Designing a minibinder against a MarR-type protein from Bacillales

The starting design is a 75-residue minibinder that lays two helices against its target, an HTH marR-type domain-containing protein from Bacillales. All structures and outcomes here come from computational predictions assessed at the interface, and none is measured.

Target sequence: MDDGFLRNCLFFTANRLSRSITRIAEEEFASTGLSPMYGYLILLINGSPGISQKELSEKLSITPSTLTRFMDKLEGKGLAERKVNGKTVQAYPTVKGKELEGTIRQASKRLKESYSEILGFDDGAKLSDEIQAASEQLEKK

Starting design: SKLTDPDARRRAAELYARRRRLFRRLYGLMDQYEAAEANGDPKARINELMDQQWDVQEALGRVHAQLDQIYREAQ

Predicted starting complex, target first:
């Protein structure tokens, strides 16, 4: 038996894809001085001042505890700030975080271009849609 | 992307070597972070790994800024 089961099981293929795309993303974001997740957090916060930590964790599909650790780091570096408003924690832009937006957007554009050139622009977009749909179906309430 | 000055080539080569070492360190830290989360390690350990990853990312940013400077001077 060759390694055919490795190619036919989403546990292996999805995780392999995740590692591959992560390395490309780290390469494209290196010039920003930020890991990709921090860059995308800054973009989301800049685009929606007052966005709750709950909504951020949902949009990025990470746990609330993981998001809190990322937000602690951003706030400690002056790239975002948080305020308690009733029972919610809301995130707000800072001048320093806003100043990075253009650089982050360029890195995000390079990431999309990089994998789209490798996979084909239409094929890459179709794959992204299918992965999103499959992820939503596999998740439970 | 193409440098003709021998000193510029040497400086760029040194920066590319540093870039490779920084990426190796970054991916190693990412593996340690993943393992630490899976093992339920203390928050202090998780935060230390995040701080180290942050420092490597800042160093990568500086390496890229220096490479950009070399290529701008060569134009």
């Amino acid at each position: 038996m060759d390694d055919g089961f490795l190619r036919n099981c989403l546990f292996f293929t999805a995780n392999r894809l995740s590692r591959s795309i992560t390395r490309i993303a780290e390469e494209e974001f290196a010039s920003t001085g930020l890991s990709p997740m921090y860059g995308y957090l800054i973009l989301l916060i800049n685009g929606s001042p007052g966005i709750s930590q709950k909504e951020l964790s949902e949009k990025l599909s990470i746990t609330p505890s993981t998001l809190t650790r990322f937000m602690d780091k951003l706030e400690g570096k002056g790239l975002a700030e948080r305020k308690v408003n009733g029972k919610t924690v809301q995130a707000y832009p800072t001048v320093k975080g806003k100043e990075l937006e253009g650089t982050i957007r360029q890195a995000s554009k390079r990431l999309k271009e990089s994998y789209s050139e490798i996979l084909g622009f239409d094929d890459g977009a179709k794959l992204s849609d299918e992965i999103q749909a499959a992820s939503e179906q596999l998740e439970k309430k | 992307s193409k440098l003709t000055d021998p000193d510029a080539r040497r400086r760029a080569a040194e920066l590319y070597a540093r870039r490779r070492r920084l990426f190796r360190r970054l991916y190693g830290l990412m593996d340690q972070y993943e393992a630490a989360e899976a093992n339920g390690d203390p928050k202090a350990r998780i935060n230390e790994l995040m701080d180290q990853q942050w420092d490597v990312q800042e160093a990568l940013g500086r390496v890229h800024a220096q490479l950009d400077q070399i290529y701008r001077e060569a134009q």

On the binder's first helix, Phe23, Leu26, Tyr27 and Met30 gather around the target's Glu26, which also lies in a helix. Phe23 additionally touches target Glu27, Tyr27 touches target Arg23, and Glu37 forms a salt bridge with target Arg69.

On the second helix, Ile46 and Met50 rest against target Arg69, with Met50 also reaching Phe70, and Asp51 pairs with target Lys73. Trp54 sits among the target's Leu34, Tyr38, Lys73, Lys77 and Leu79. Gln57 lies along the target loop at Leu34 and Ser35, hydrogen bonding to Glu26 and Ser35, while His64 covers target Ala30 and Ser31. Each round alters the current lead, the best design so far, and is judged against it.

Round 1. Q: What does Leu60→Val, on the binder's second helix, do to the starting design?
A: It is predicted to be damaging. Leucine only grazes target Ala30, whereas valine packs against it, and the binder's Trp54 and Gln57 gain contacts too. These gains do not explain the result, though valine's lower preference for helices may play a part. Leu60 stays.

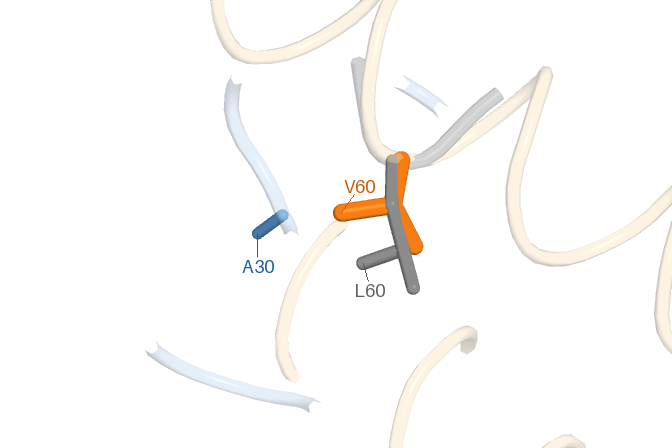
Leu60→Val beside target Ala30, with the old side chain in gray, the new one in orange and the target in blue. The close-ups each come from a single predicted structure, whose polar contacts are dashed; only those that persist from model to model count as bonds in the text.

Round 2. Q: How does Phe23→Tyr fare on the first helix?
A: It comes out behind in the prediction. Phenylalanine lies against both Glu26 and Glu27 of the target, while tyrosine keeps only Glu27. Glutamate has a short nonpolar stem on which a ring can rest, and the added hydroxyl may shift the ring away from that position. The starting design remains the current lead.

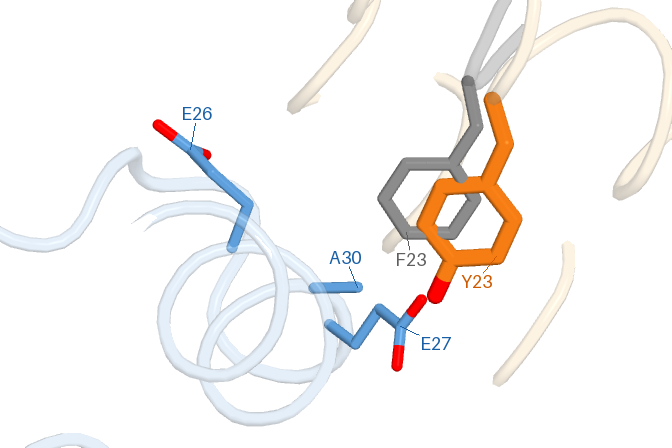
Phe23→Tyr with target Glu26, Glu27 and Ala30.

Round 3. Q: What follows from Met30→Lys, further along the same helix?
A: The substitution is predicted to be advantageous. Methionine simply packs against target Glu26, and lysine keeps that packing while adding a salt bridge. Its long carbon chain seems to stand in for methionine as its positive tip meets the carboxylate. Lys30 is carried forward.

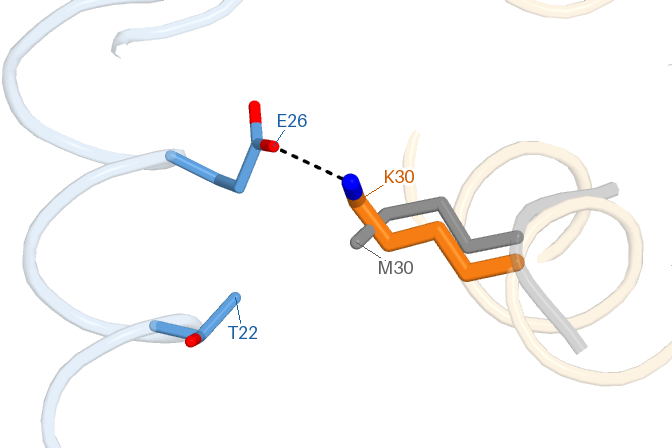
Met30→Lys with target Thr22 and Glu26.

Round 4. Q: What happens when Lys30→His and Gln57→Leu are made together, one on each helix?
A: The pair is predicted to be tolerated, with no clear change. His30 trades the salt bridge to target Glu26 for a hydrogen bond. Leu57 loses glutamine's hydrogen bond to that residue but still lies against target Leu34 and Ser35. Elsewhere the first helix sheds contacts and the second gains some, including a hydrogen bond from Trp54 to target Tyr38. Gains and losses may cancel, and neither substitution is kept.

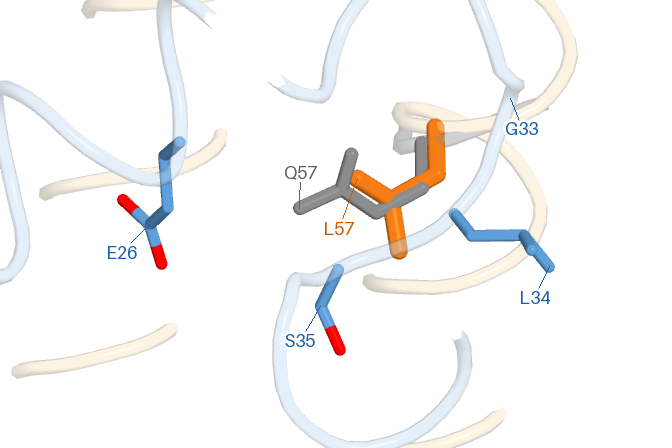
Gln57→Leu with target Glu26, Gly33, Leu34 and Ser35.

Round 5. Q: How does the first helix respond to Phe23→Gly?
A: The design falls far behind in the prediction. In the current lead, the ring spans target Glu26, Glu27 and Ala30, whereas glycine makes no lasting contact. A salt bridge that the lead forms between binder Arg19 and target Glu27 also disappears. The lost packing is the likely cause, perhaps compounded by glycine's tendency to loosen a helix. Phe23 stays.

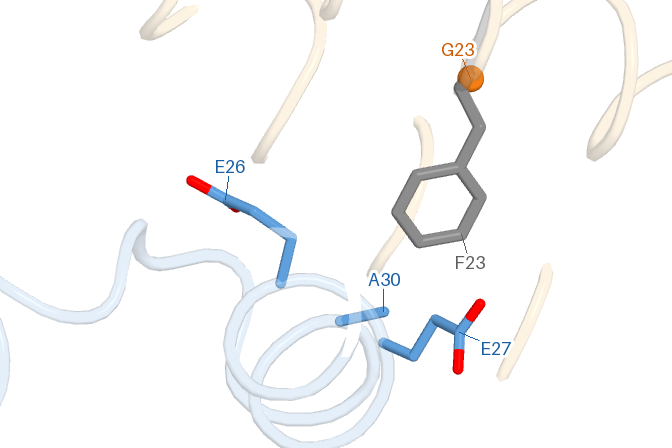
Phe23→Gly with target Glu26, Glu27 and Ala30.

Round 6. Q: What comes of Asn47→Ser with Asp51→Asn, both on the second helix?
A: The prediction puts this variant about level with the current lead. Position 47 only brushes target Arg69 with either side chain. Asn51 still reaches target Lys73, through a hydrogen bond in place of a salt bridge, which suggests that a neutral polar partner can suffice there. The lead is unchanged.

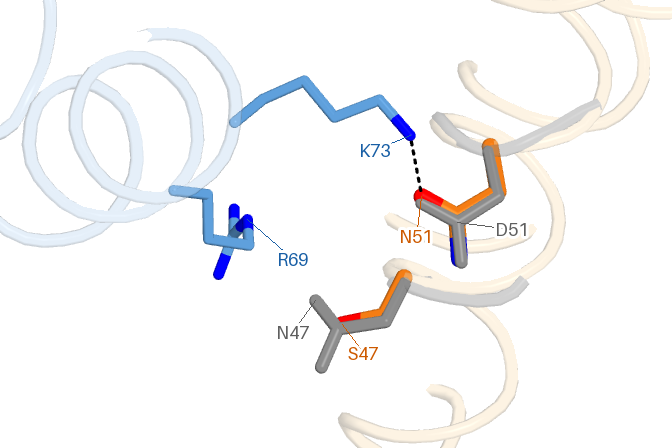
Asp51→Asn and Asn47→Ser with target Arg69 and Lys73.

Round 7. Q: Where does Phe23→Asn leave the design?
A: It is predicted to be severely damaging. Asparagine holds none of the ring's contacts with target Glu26, Glu27 and Ala30, and the binder's Arg19 and Leu26 lose their contacts with the two glutamates. A short polar amide appears unable to replace a broad nonpolar face, and it is dropped.

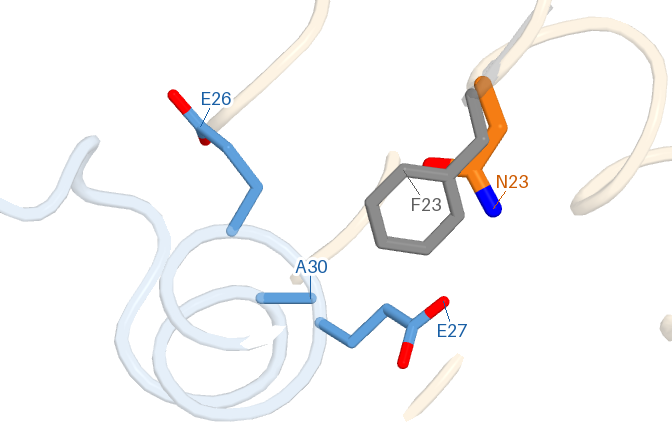
Phe23→Asn with target Glu26, Glu27 and Ala30.

Round 8. Q: What about Phe23→Gln combined with Gln57→Ala?
A: This pair comes out behind in the prediction. Gln23 makes only glancing contact with target Glu27, and the salt bridge from binder Arg19 is lost. Ala57 still touches target Leu34 but no longer reaches Ser35 or Glu26. Both positions give up contacts, so the cost cannot be assigned to either alone. Neither substitution is retained.

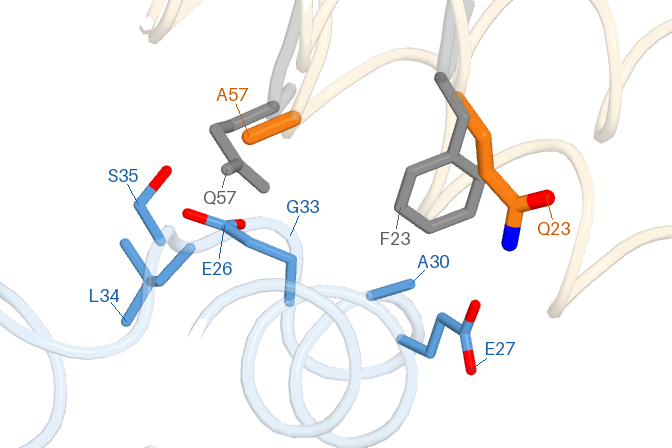
Gln57→Ala and Phe23→Gln with target Glu26, Glu27, Ala30, Leu34 and Ser35.

Round 9. Q: What is the effect of Tyr27→Asp on the first helix?
A: It is predicted to be tolerated, leaving the design about where it was. Tyrosine rests against target Arg23 and Glu26, while aspartate scarcely reaches Arg23, and the binder's Phe23 and Leu26 lose some packing as well. Tyrosine's contacts apparently contribute less than its size suggests. With nothing gained, Tyr27 stays.

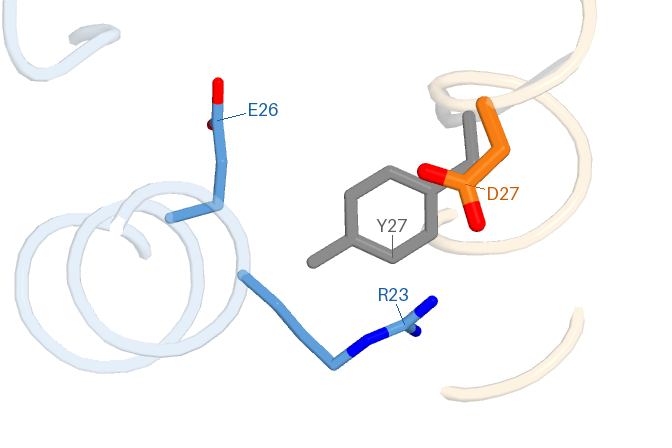
Tyr27→Asp with target Arg23 and Glu26.

Round 10. Q: How does Phe23→Tyr fare now that the binder carries Lys30?
A: Again it is predicted to be damaging. Tyrosine holds on to target Glu27 but loses Glu26 and Ala30, and binder Arg19 loses its salt bridge. A new hydrogen bond from binder Glu37 to target Thr66 evidently does not compensate. The same outcome in two backgrounds suggests that the hydroxyl itself fits poorly, and phenylalanine is kept.

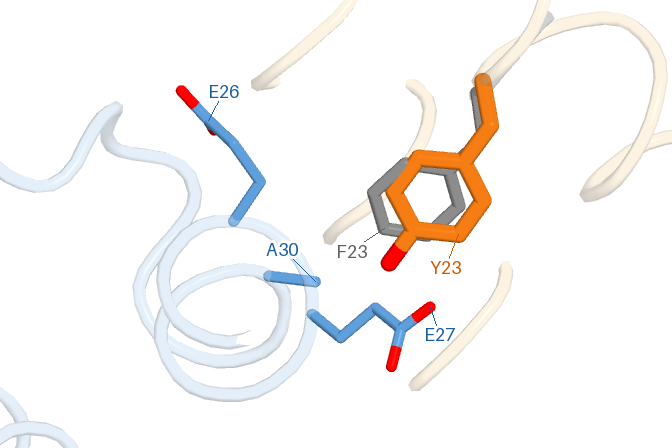
Phe23→Tyr with target Glu26, Glu27 and Ala30.

Round 11. Q: What does His64→Tyr do, toward the far end of the second helix?
A: It makes little difference in the prediction. Either ring covers target Ala30 and Ser31, so this spot seems to accept more than one flat side chain. Binder Leu60 gains packing on target Ala30, and binder Arg19 loses its salt bridge. That loss carries no net cost here, hinting that it is not the main problem in the position 23 variants. His64 remains.

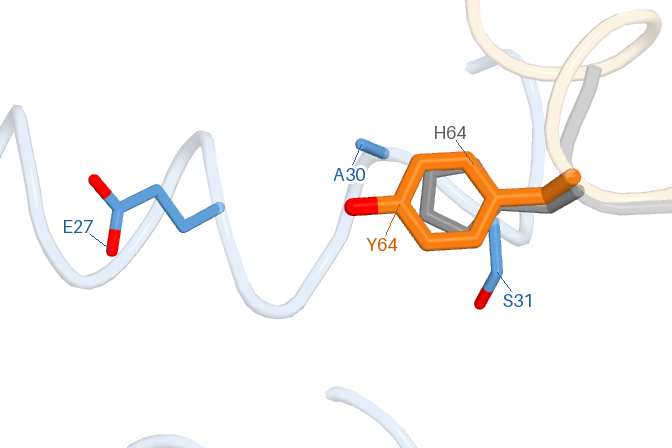
His64→Tyr with target Glu27, Ala30 and Ser31.

Round 12. Q: What happens when Phe23→Arg puts a positive charge on the first helix?
A: The variant comes out far behind in the prediction. Arginine might seem a natural partner for target Glu26 and Glu27, yet it merely skims Glu27 and forms a salt bridge with neither. The ring's packing and the bridge from binder Arg19 both vanish. Shape and nonpolar surface seem to matter more than charge at this position, so the lead keeps Phe23.

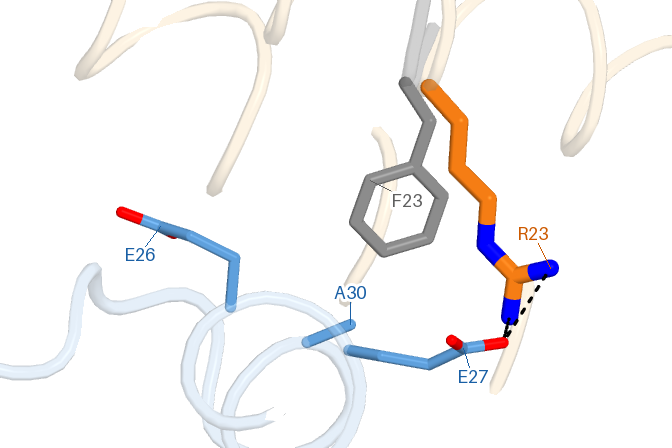
Phe23→Arg with target Glu26, Glu27 and Ala30.

Round 13. Q: How does Lys43→Arg, early in the second helix, compare with the current lead?
A: It is predicted to be neutral. Neither side chain makes a persistent contact with the target, and both are positive, so the interface probably sees little difference. The substitution is not carried forward.

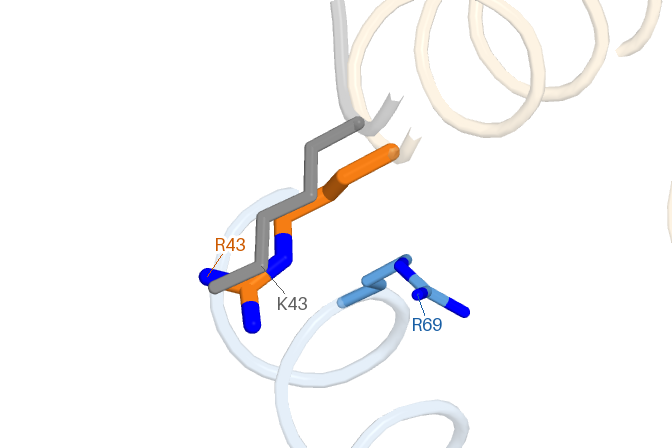
Lys43→Arg with target Arg69.

Round 14. Q: What does Gln57→Arg do in the middle of the second helix?
A: It comes out ahead in the prediction. Arginine preserves the packing on target Leu34 and Ser35 and replaces the hydrogen bond to target Glu26 with a salt bridge. The binder's Leu26 and Lys30 stop packing against that glutamate, but arginine's broad, charged end group appears to more than make up for this. Arg57 joins Lys30 in the current lead.

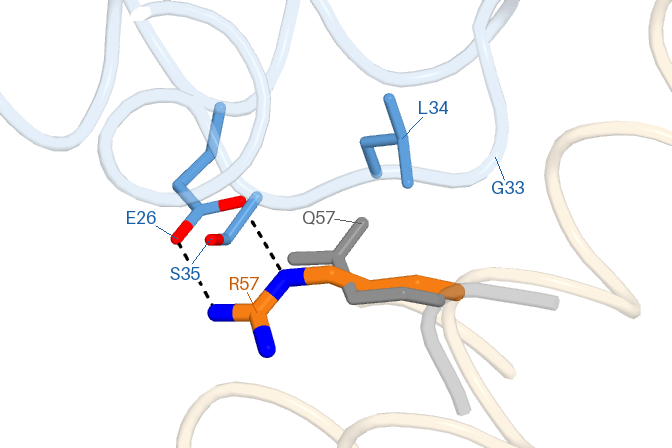
Gln57→Arg with target Glu26, Gly33, Leu34 and Ser35.

Round 15. Q: And what of Arg57→Lys at the same position?
A: This substitution is predicted to be damaging. Lysine likewise bridges to target Glu26 and lies against Leu34 and Ser35, and the binder's Leu26, Lys30 and Met50 even gain packing. The contacts therefore do not account for the outcome. Charge alone seems insufficient, and arginine's flat end may offer better hydrogen-bonding geometry. The lead keeps Arg57.

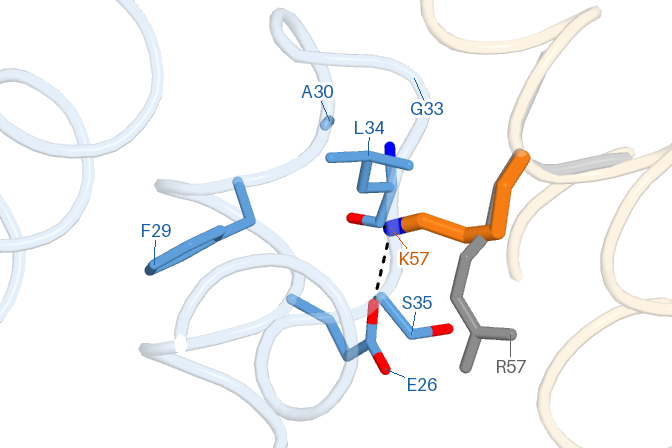
Arg57→Lys with target Glu26, Phe29, Ala30, Gly33, Leu34 and Ser35.

Round 16. Q: What results from Lys43→Asp together with Arg57→His?
A: The combination is predicted to be advantageous. Where lysine had no stable partner, Asp43 forms a salt bridge with target Arg69, which gives up its bridge to binder Glu37. His57 exchanges the salt bridge to target Glu26 for a hydrogen bond and packing, while staying against Leu34 and Ser35. Binder Leu26 and Lys30 regain their packing on target Glu26, and Trp54 reaches target Leu74. Better charge matching at 43, a more compact fit at 57, or both could be responsible. Both substitutions are carried forward.

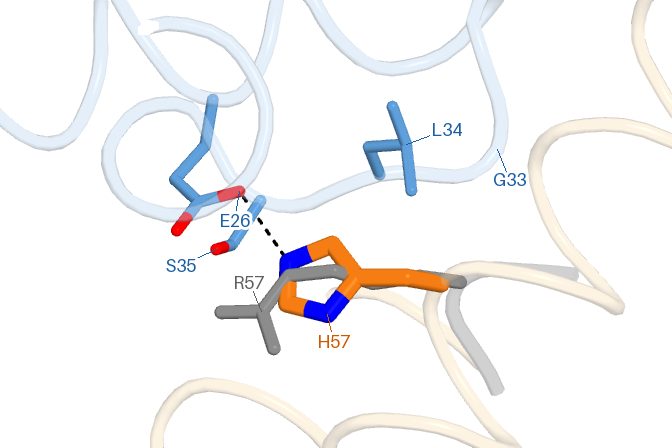
Arg57→His with target Glu26, Gly33, Leu34 and Ser35.

Round 17. Q: How do Phe23→Leu and Met50→Ala fare together, one on each helix?
A: They leave the design behind in the prediction. Leu23 touches target Glu27 but misses Glu26 and Ala30, and Ala50 loses methionine's hold on target Arg69 and Phe70. Binder Arg19 and Tyr27 gain hydrogen bonds to the target backbone, while Trp54 slips off target Leu74. Reduced nonpolar packing is a plausible cause, although the two substitutions cannot be judged separately. Neither is kept.

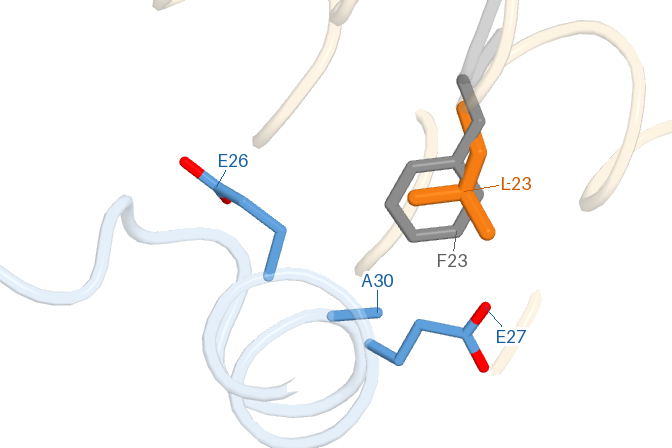
Phe23→Leu with target Glu26, Glu27 and Ala30.

The best design overall is the lead from round 16, which differs from the start by Met30→Lys, Lys43→Asp and Gln57→His. It comes out far ahead of the starting design in the prediction, and its interface is modelled with confidence.

Final design: SKLTDPDARRRAAELYARRRRLFRRLYGLKDQYEAAEANGDPDARINELMDQQWDVHEALGRVHAQLDQIYREAQ

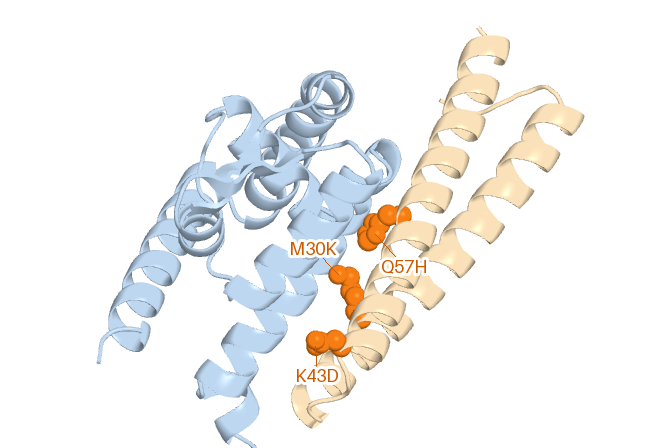
The whole final complex, with the target in pale blue, the binder in pale orange and the side chains that differ from the start as orange spheres.

On the binder's first helix, the predictions most clearly favor phenylalanine at 23, lying across target Glu26, Glu27 and Ala30. They also favor lysine over methionine at 30, where it both packs against target Glu26 and pairs with its charge.

On the second helix, the favored designs have a flat, hydrogen-bonding group at 57 that reaches target Glu26 while the side chain rests on Leu34 and Ser35. Arginine helps as a single substitution, and histidine does better still when accompanied by Asp43, which pairs with target Arg69. The final model also keeps Met50 against target Arg69 and Phe70, and Trp54 among the target's leucines, lysines and Tyr38. Their importance is inferred largely from contacts, since Met50 is never changed alone and Trp54 is never changed at all.

The predictions leave some freedom at binder positions 27, 47, 51 and 64, at least for the residues tried. They disfavor valine at 60, lysine in place of arginine at 57, and every variant tried that replaces Phe23, above all with glycine, asparagine or arginine.